Student: What is the target, and where is the binder meant to sit?

Tutor: It is a bacterial mRNA interferase toxin of the RelE/StbE family, from a type II toxin-antitoxin system. The site spans a strand and neighbouring helices, with hydrophobic side chains among charged ones.

Student: Here is the target: MAGYSIFFRKSVEKDLSGIPKKDVMKILGRIKDLENDPRPPGSEKLTGQERYRLRQRKYRIVYTIQDDELTVWIVTIGHGKDVYR

And the starting nanobody: AVQLQASGGGFVQPGGSLRLSCAASGFHFSFYAMGWFRQAPGKEREFVSAILIYAGDTYYADSVKGRFTISRDNSKNTVYLQMNSLRAEDTATYYCAARLGSPDTSASAYDYWGQGTQVTVSS

Predicted starting complex, target first:
């Protein structure tokens, strides 16, 4: 029964600053679900990295999982059009 | 480490006022809803009020509407509960809590909890 703690890299505030308020709340709701399951359906492990990606509508959430510490770090949030890396 | 530090409780006569504070650290304050719950001896912990830090939206239990006001100071990572027109039934231990994203009236939905501060309303 894993309960993961969610933390945000400092840059995530900037990532969210250009996103409509209603979309920010949906993104945070999607992120909260990671507390119960950090690898939900639709999450993708990025090649050669300990990074994962989720979609929320047109947005991508990139995060890392530290299972031994029961911790998820939100690394970046961006519009889905940012396809490089 | 995550910490929620509730303070400001005390003894007050009916009709009086108190202001509770909850200082938060160890998480990204602006992405959370901050709430107040209260529990009298022998009763379930009940929702009092919440504020959505990002948006500023406020929520109140019916029993406190018009008497209690929740507010935030993002520069201090602190929320406040101004309690006016206090009644004997407001006597309880008041706990602050934090939930990522939107608030909820169920105590089980909250991620982090403070230790509580006692409010006693008695003549």
């Amino acid at each position: 029964m894993a309960g993961y703690s969610i933390f945000f890299r400092k840059s995530v505030e900037k990532d969210l600053s250009g996103i409509p308020k209603k979309d920010v709340m949906k993104i945070l709701g999607r992120i909260k679900d990671l507390e119960n399951d950090p690898r939900p359906p639709g999450s993708e492990k990025l090649t050669g990295q300990e990074r994962y990606r989720l979609r929320q509508r047109k947005y991508r959430i990139v995060y890392t999982i530290q299972d031994d510490e029961l911790t998820v770090w939100i690394v970046t949030i961006g519009h889905g059009k940012d396809v490089y890396r | 480490a995550v910490q929620l530090q509730a303070s400001g409780g005390g003894f007050v006569q009916p009709g009086g006022s108190l202001r509770l504070s909850c200082a938060a650290s160890g998480f990204h304050f602006s992405f959370y809803a901050m709430g107040w719950f209260r529990q009298a001896p022998g009763k379930e912990r009940e929702f009092v009020s919440a504020i959505l830090i990002y948006a500023g939206d406020t929520y109140y239990a019916d029993s406190v509407k018009g008497r209690f006001t929740i507010s935030r100071d993002n520069s201090k990572n602190t929320v406040y509960l101004q309690m006016n027109s206090l009644r004997a039934e407001d006597t309880a231990t008041y706990y602050c809590a934090a939930r990522l994203g939107s608030p909820d009236t169920s105590a089980s939905a909250y991620d982090y909890w403070g230790q509580g501060t006692q409010v006693t309303v008695s003549s």

How do they meet?

Tutor: Every structure and effect on binding here is computed by a prediction model, not measured. Numbering is sequential along each chain. In the binder's CDR1, H28 hydrogen-bonds to target E13, and F31 rests against target F8, V12, E13, L16 and L28. CDR2 meets target K21, V24 and M25, while CDR3 reaches target I6, F8, I31 and K32.

Student: Call the best design so far the reference. Round 1 substitutes F31L and Y54V in the binder. What happens?

Tutor: The pair is predicted to diminish binding sharply. It shrinks both F31 and Y54, whose ring lies against target K21 and V24. Less hydrophobic coverage might matter, but no reliable pose emerges to show new contacts.

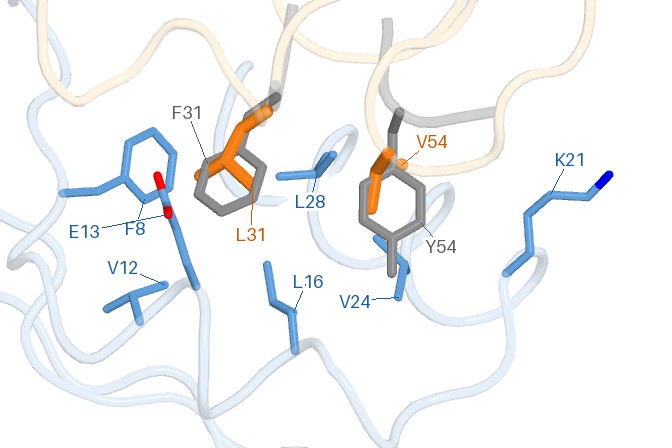
F31L and Y54V with target F8, L16, K21, V24 and L28, showing old side chains in gray, new ones in orange and target residues in blue. Dashes in these pictures mark polar contacts in a single prediction; the discussion ignores those that don't recur across predictions.

Student: What about F31G, L52V and R99Y in round 2?

Tutor: That ranks far worse than the start. Glycine removes the ring at 31, valine shortens the residue touching target M25, and tyrosine replaces an arginine beside target K32. The binder cannot be placed confidently, and the three effects cannot be separated.

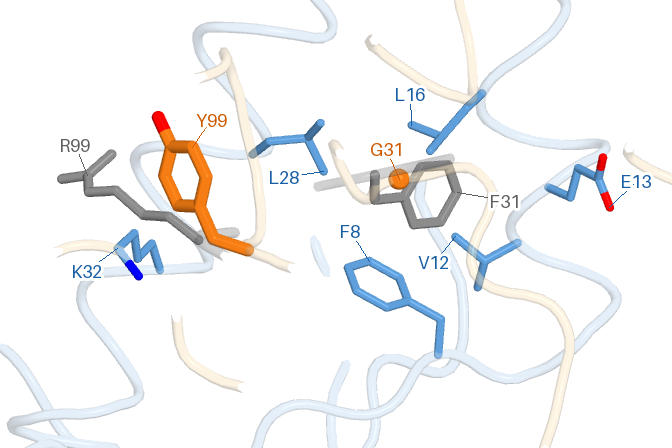
F31G and R99Y with target F8, L16, L28 and K32.

Student: Round 3 combines H28T, F31L and Y54V.

Tutor: This is predicted to boost binding and becomes the reference. T28 still touches target E13, but the hydrogen bond now comes from binder S30. L31 keeps target F8, L16 and L28, while V54 only grazes target M25. Only H28T distinguishes this from round 1, so it makes the difference in this background, perhaps by giving S30 room to approach.

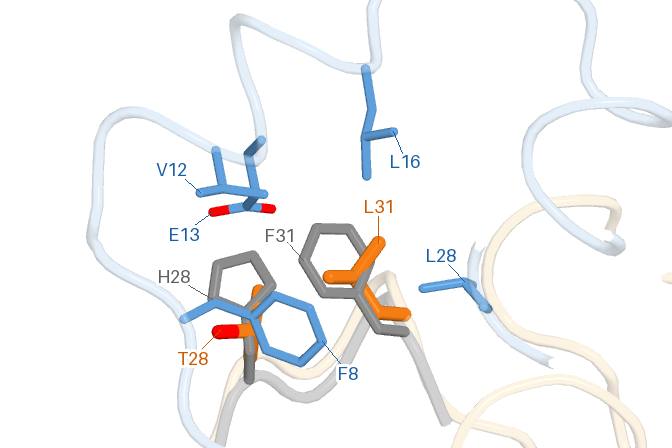
F31L and H28T with target F8, V12, E13, L16 and L28.

Student: How do S102M and D111A, both in CDR3, fare in round 4?

Tutor: They are predicted to be very damaging, leaving no dependable pose. S102 only brushes target M25, whereas D111 forms a salt bridge with target K32. Losing that charge pair is a plausible cause, though methionine's bulk could contribute.

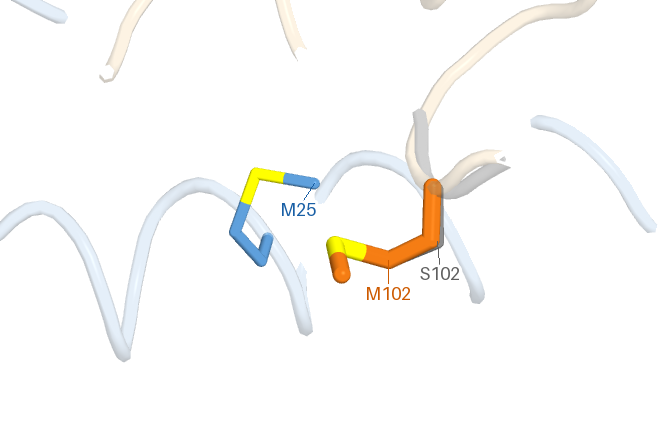
S102M laid onto the earlier design's pose, with target M25.

Student: And L31F with Y32F in round 5?

Tutor: This is expected to be a much weaker binder, and its placement is uncertain. Binder Y32, which skims target I6, loses its hydroxyl, and 31 regains its ring. Phenylalanine fits there in the starting design, so the contacts offer no clear explanation.

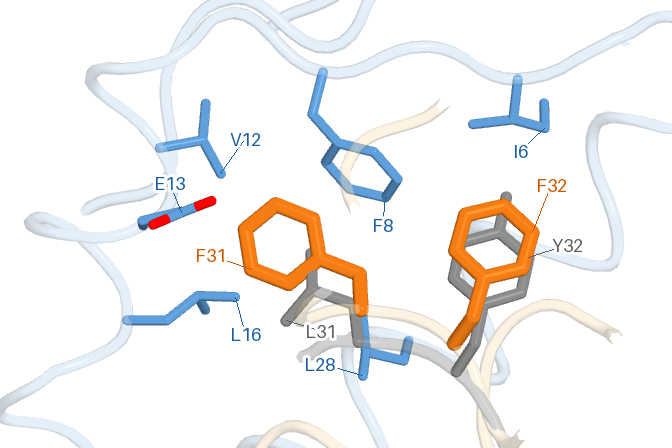
L31F and Y32F with target I6, F8, L16 and L28.

Student: Round 6 brings G26S, Y32T and S102G.

Tutor: It ranks far below the reference, with no trustworthy pose. The original residues only lightly touch target F7, I6 and M25, respectively. Exchanging glycines and removing an aromatic ring may instead disturb the loops' shapes.

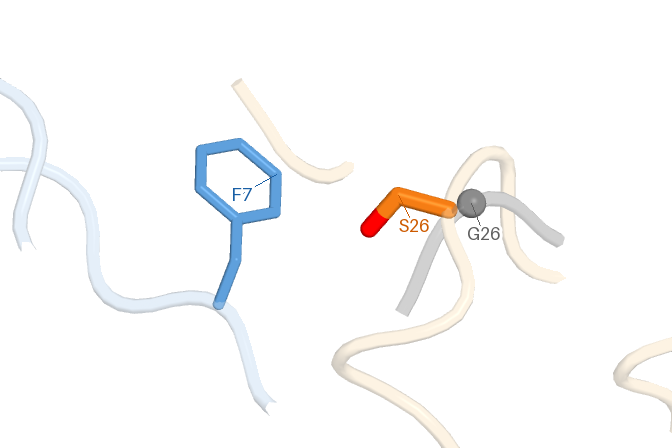
G26S with target F7.

Student: What do A55N, P103V and A109G do in round 7?

Tutor: Together they are predicted to be helpful, and all enter the reference. Where A109 grazes target K32, G109 makes a backbone hydrogen bond to it, possibly through glycine's flexibility. N55 loses alanine's slight touch on target K21, which binder V54 now contacts. Position 103 has no steady contact before or after. No single substitution can take the credit.

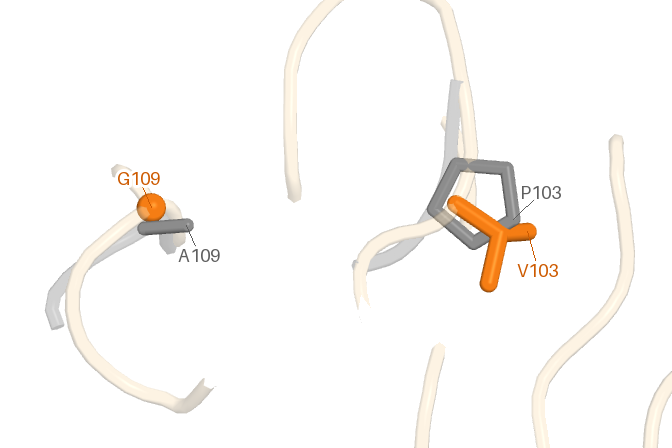
A109G and P103V, with no target residue close enough to draw.

Student: Round 8 tries S30Y, L31M and Y112W.

Tutor: These are predicted to be highly harmful. They replace the serine bonded to target E13, the leucine on the hydrophobic patch, and a CDR3 tyrosine skimming target S5, I6 and F7. Crowding is conceivable, but there is no reliable pose to check.

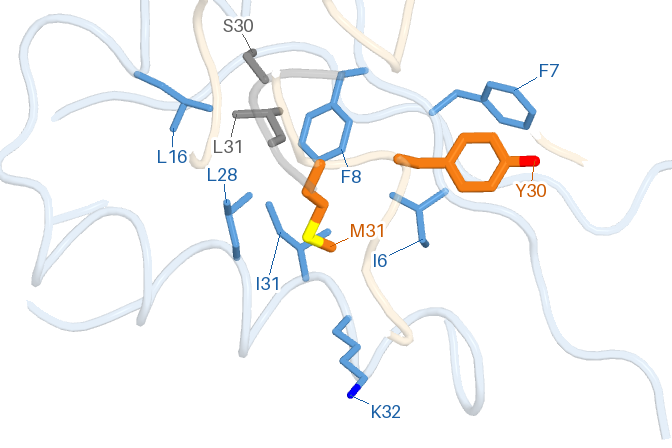
L31M and S30Y with target residues including F8, L16 and L28.

Student: What if S30Y comes with L31V, as in round 9?

Tutor: That also ranks far worse. Y30 lies against target E13 and L16 but hydrogen-bonds to target K21 instead of E13. The shorter V31 keeps target F8 and L28 and loses L16. Binder T28 also loses target E13, and G109 its bond to target K32, suggesting that the new contacts come at the expense of others.

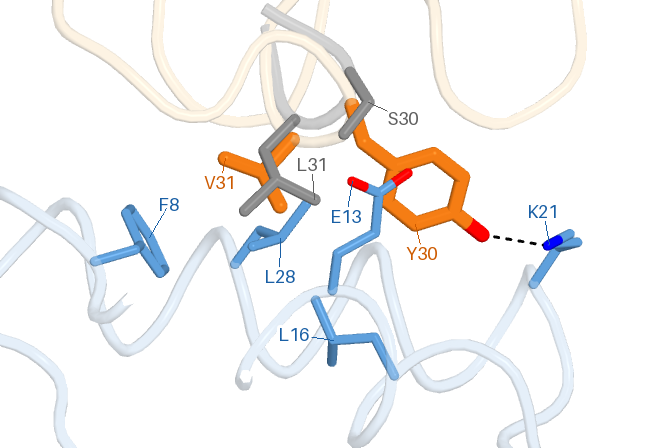
L31V and S30Y with target F8, E13, L16, K21 and L28.

Student: How about T28H, L100I and T105I in round 10?

Tutor: They are predicted to diminish binding greatly. T28 touches target F8 and E13; H28 instead meets F8 and K10 and bonds to the target backbone at F8 and R9. I100 keeps leucine's contacts with target I6, F8 and K32 and adds L28, while 105 remains without a steady partner. Binder L31 loses target L16, however, which may outweigh those additions.

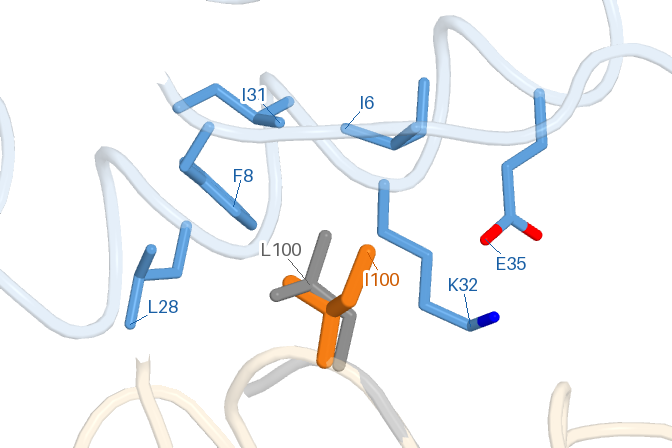
L100I with target I6, F8, L28, I31, K32 and E35.

Student: Round 11 makes R99S and L100P.

Tutor: A far weaker binder is expected, with no convincing pose. Serine removes a like charge near target K32, but also arginine's packing there. Proline sacrifices leucine's hydrophobic reach and may distort CDR3.

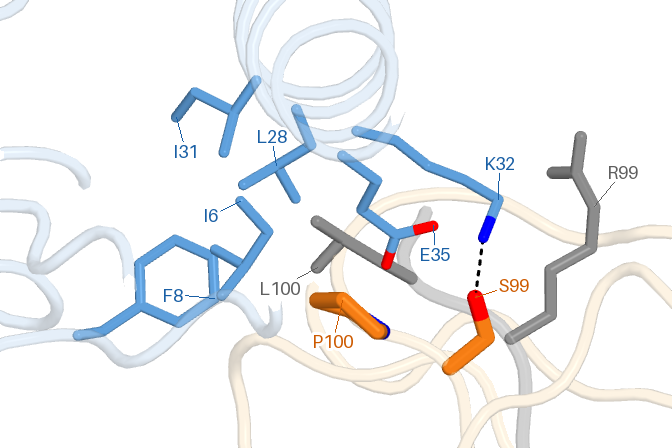
L100P and R99S with target I6, F8, I31 and K32.

Student: And T28H, L100Q and D111K in round 12?

Tutor: The set is predicted to be severely damaging, and its placement is unresolved. Besides restoring histidine, it puts a polar group where leucine meets target I6 and F8, and turns the salt-bridge partner of target K32 positive. Either could be costly.

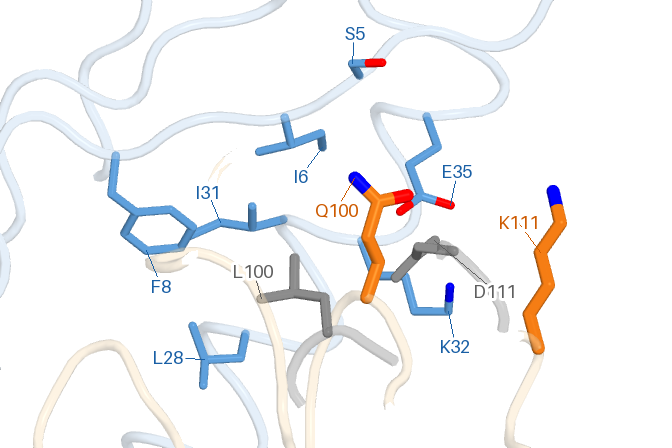
L100Q and D111K with target I6, F8, K32 and E35.

Student: What comes of G26I, L31F and G101M in round 13?

Tutor: The design ranks much worse and adopts a different pose. I26 loses glycine's faint contact with target F7. F31 keeps target F8 and L28 but trades L16 for I6, I31 and K32. Position 101 moves from grazing target M25 and L28 to lying against F8, V12 and E13. The added bulk may not fit the earlier arrangement.

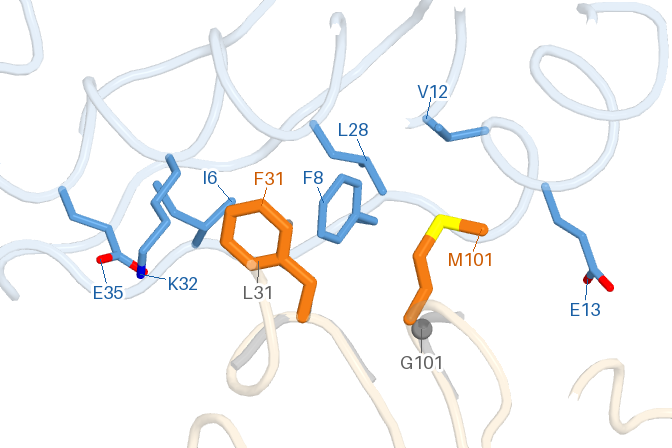
L31F and G101M, with the old binder laid onto the new pose beside target F8, V12, E13, L28 and K32.

Student: Round 14 has T28H, V54Y and N55S.

Tutor: This is predicted to be very harmful. Y54 keeps target K21 and adds V24, and S55 gains K21, so CDR2's contacts do not explain it. H28 bonds to the backbone of target F8 and touches K10 but leaves E13, which might contribute.

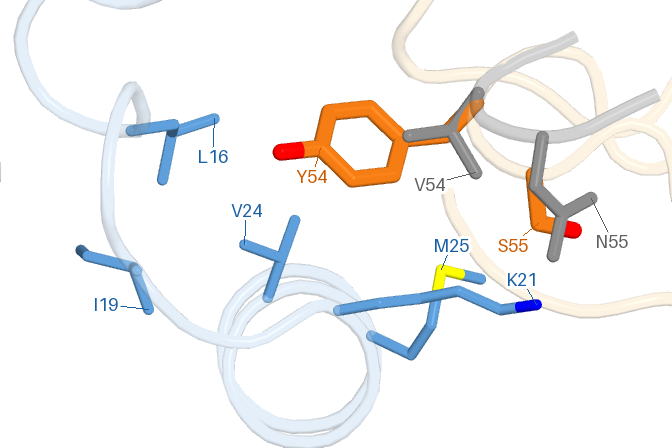
V54Y and N55S with target L16, I19, K21, V24 and M25.

Student: How does T28H do with S30R in round 15?

Tutor: The pair is predicted to diminish binding steeply. H28 hydrogen-bonds to target E13 and the F8 backbone, but R30 loses serine's bond and scarcely reaches E13. Despite its complementary charge, arginine may be too long for this spot.

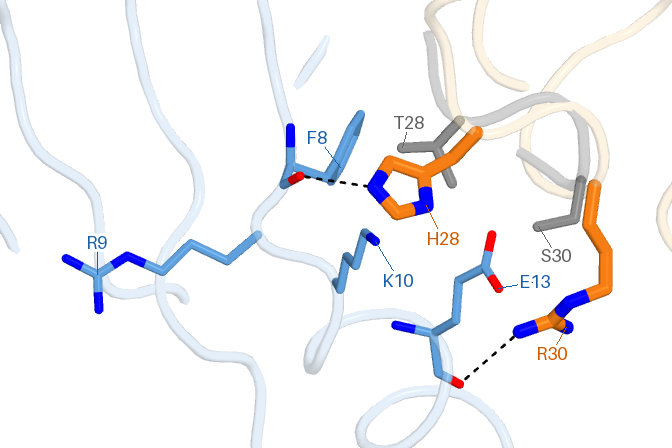
T28H and S30R with target F8, R9, K10 and E13.

Student: Round 16 makes I53G in CDR2 and S108D in CDR3.

Tutor: They are predicted to be advantageous, and both join the reference. Neither position steadily contacts the target before or after. Yet binder V54 gains target V24 and M25, and L100 gains target I31, suggesting that the loops settle closer. Which substitution is responsible is unknown.

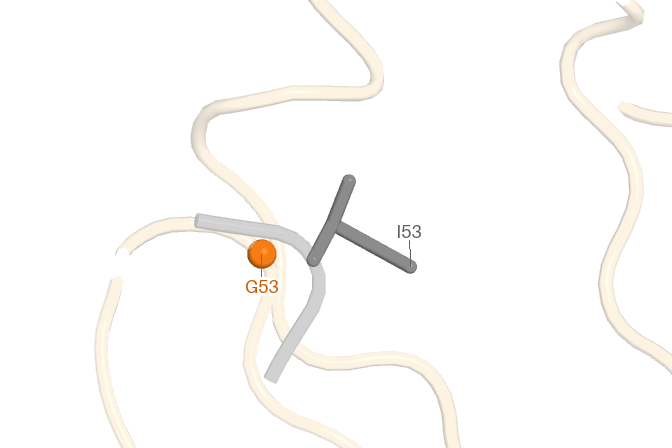
I53G, with no target residue close enough to draw.

Student: And T28H, S30G and A107E in round 17?

Tutor: That is expected to be a much weaker binder. H28 touches target F8 and E13 as threonine does, and 107 has no steady contact either way. G30 lacks the hydroxyl for bonding to target E13, a likely contributor.

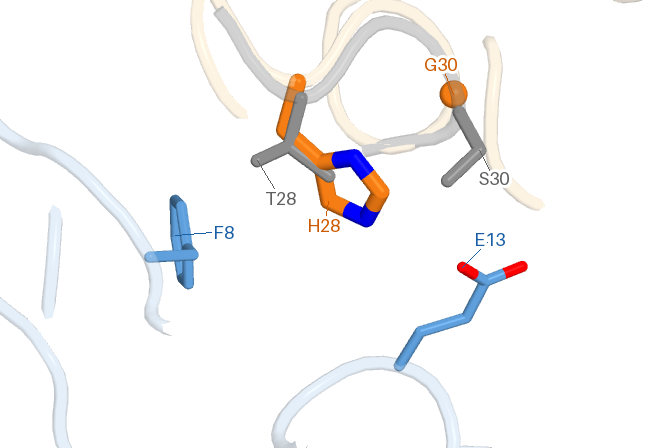
T28H and S30G with target F8 and E13.

Student: Which design is best overall?

Tutor: The one from round 16, which ranks far better than the start and has a confidently predicted interface. It carries H28T, F31L, I53G, Y54V, A55N, P103V, S108D and A109G.

Its sequence is: AVQLQASGGGFVQPGGSLRLSCAASGFTFSLYAMGWFRQAPGKEREFVSAILGVNGDTYYADSVKGRFTISRDNSKNTVYLQMNSLRAEDTATYYCAARLGSVDTSADGYDYWGQGTQVTVSS

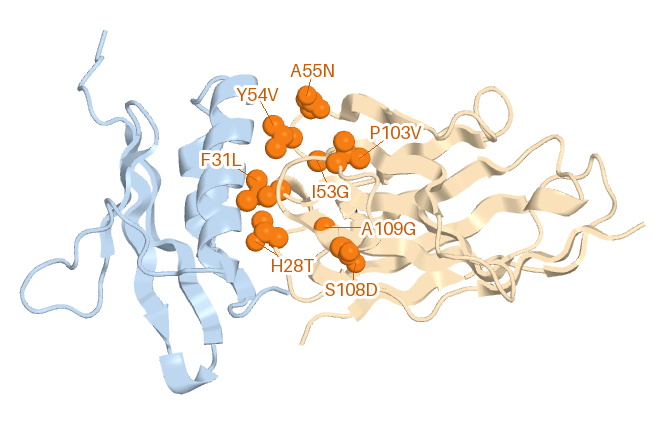
The whole final complex, with the target pale blue, the binder pale orange and side chains that differ from the start as orange spheres.

Student: So what does this target want from a binder?

Tutor: The predictions favor moderately sized aliphatic side chains on its hydrophobic surface: L31 against target F8, L16 and L28, L100 against target F8, I31 and K32, and V54 against target K21, V24 and M25. Framework V2 adds target F7. Around these, they favor small polar T28 and S30 at target E13, and an acidic D111 plus the G109 backbone at target K32, where binder R99 also rests despite its like charge.

They disfavor histidine at 28 alongside L31 and V54. More tentatively, since these substitutions come in groups, they argue against replacing S30, Y32 or L31, putting proline or a polar residue at 100, adding bulk at 101, or removing the negative charge at 111.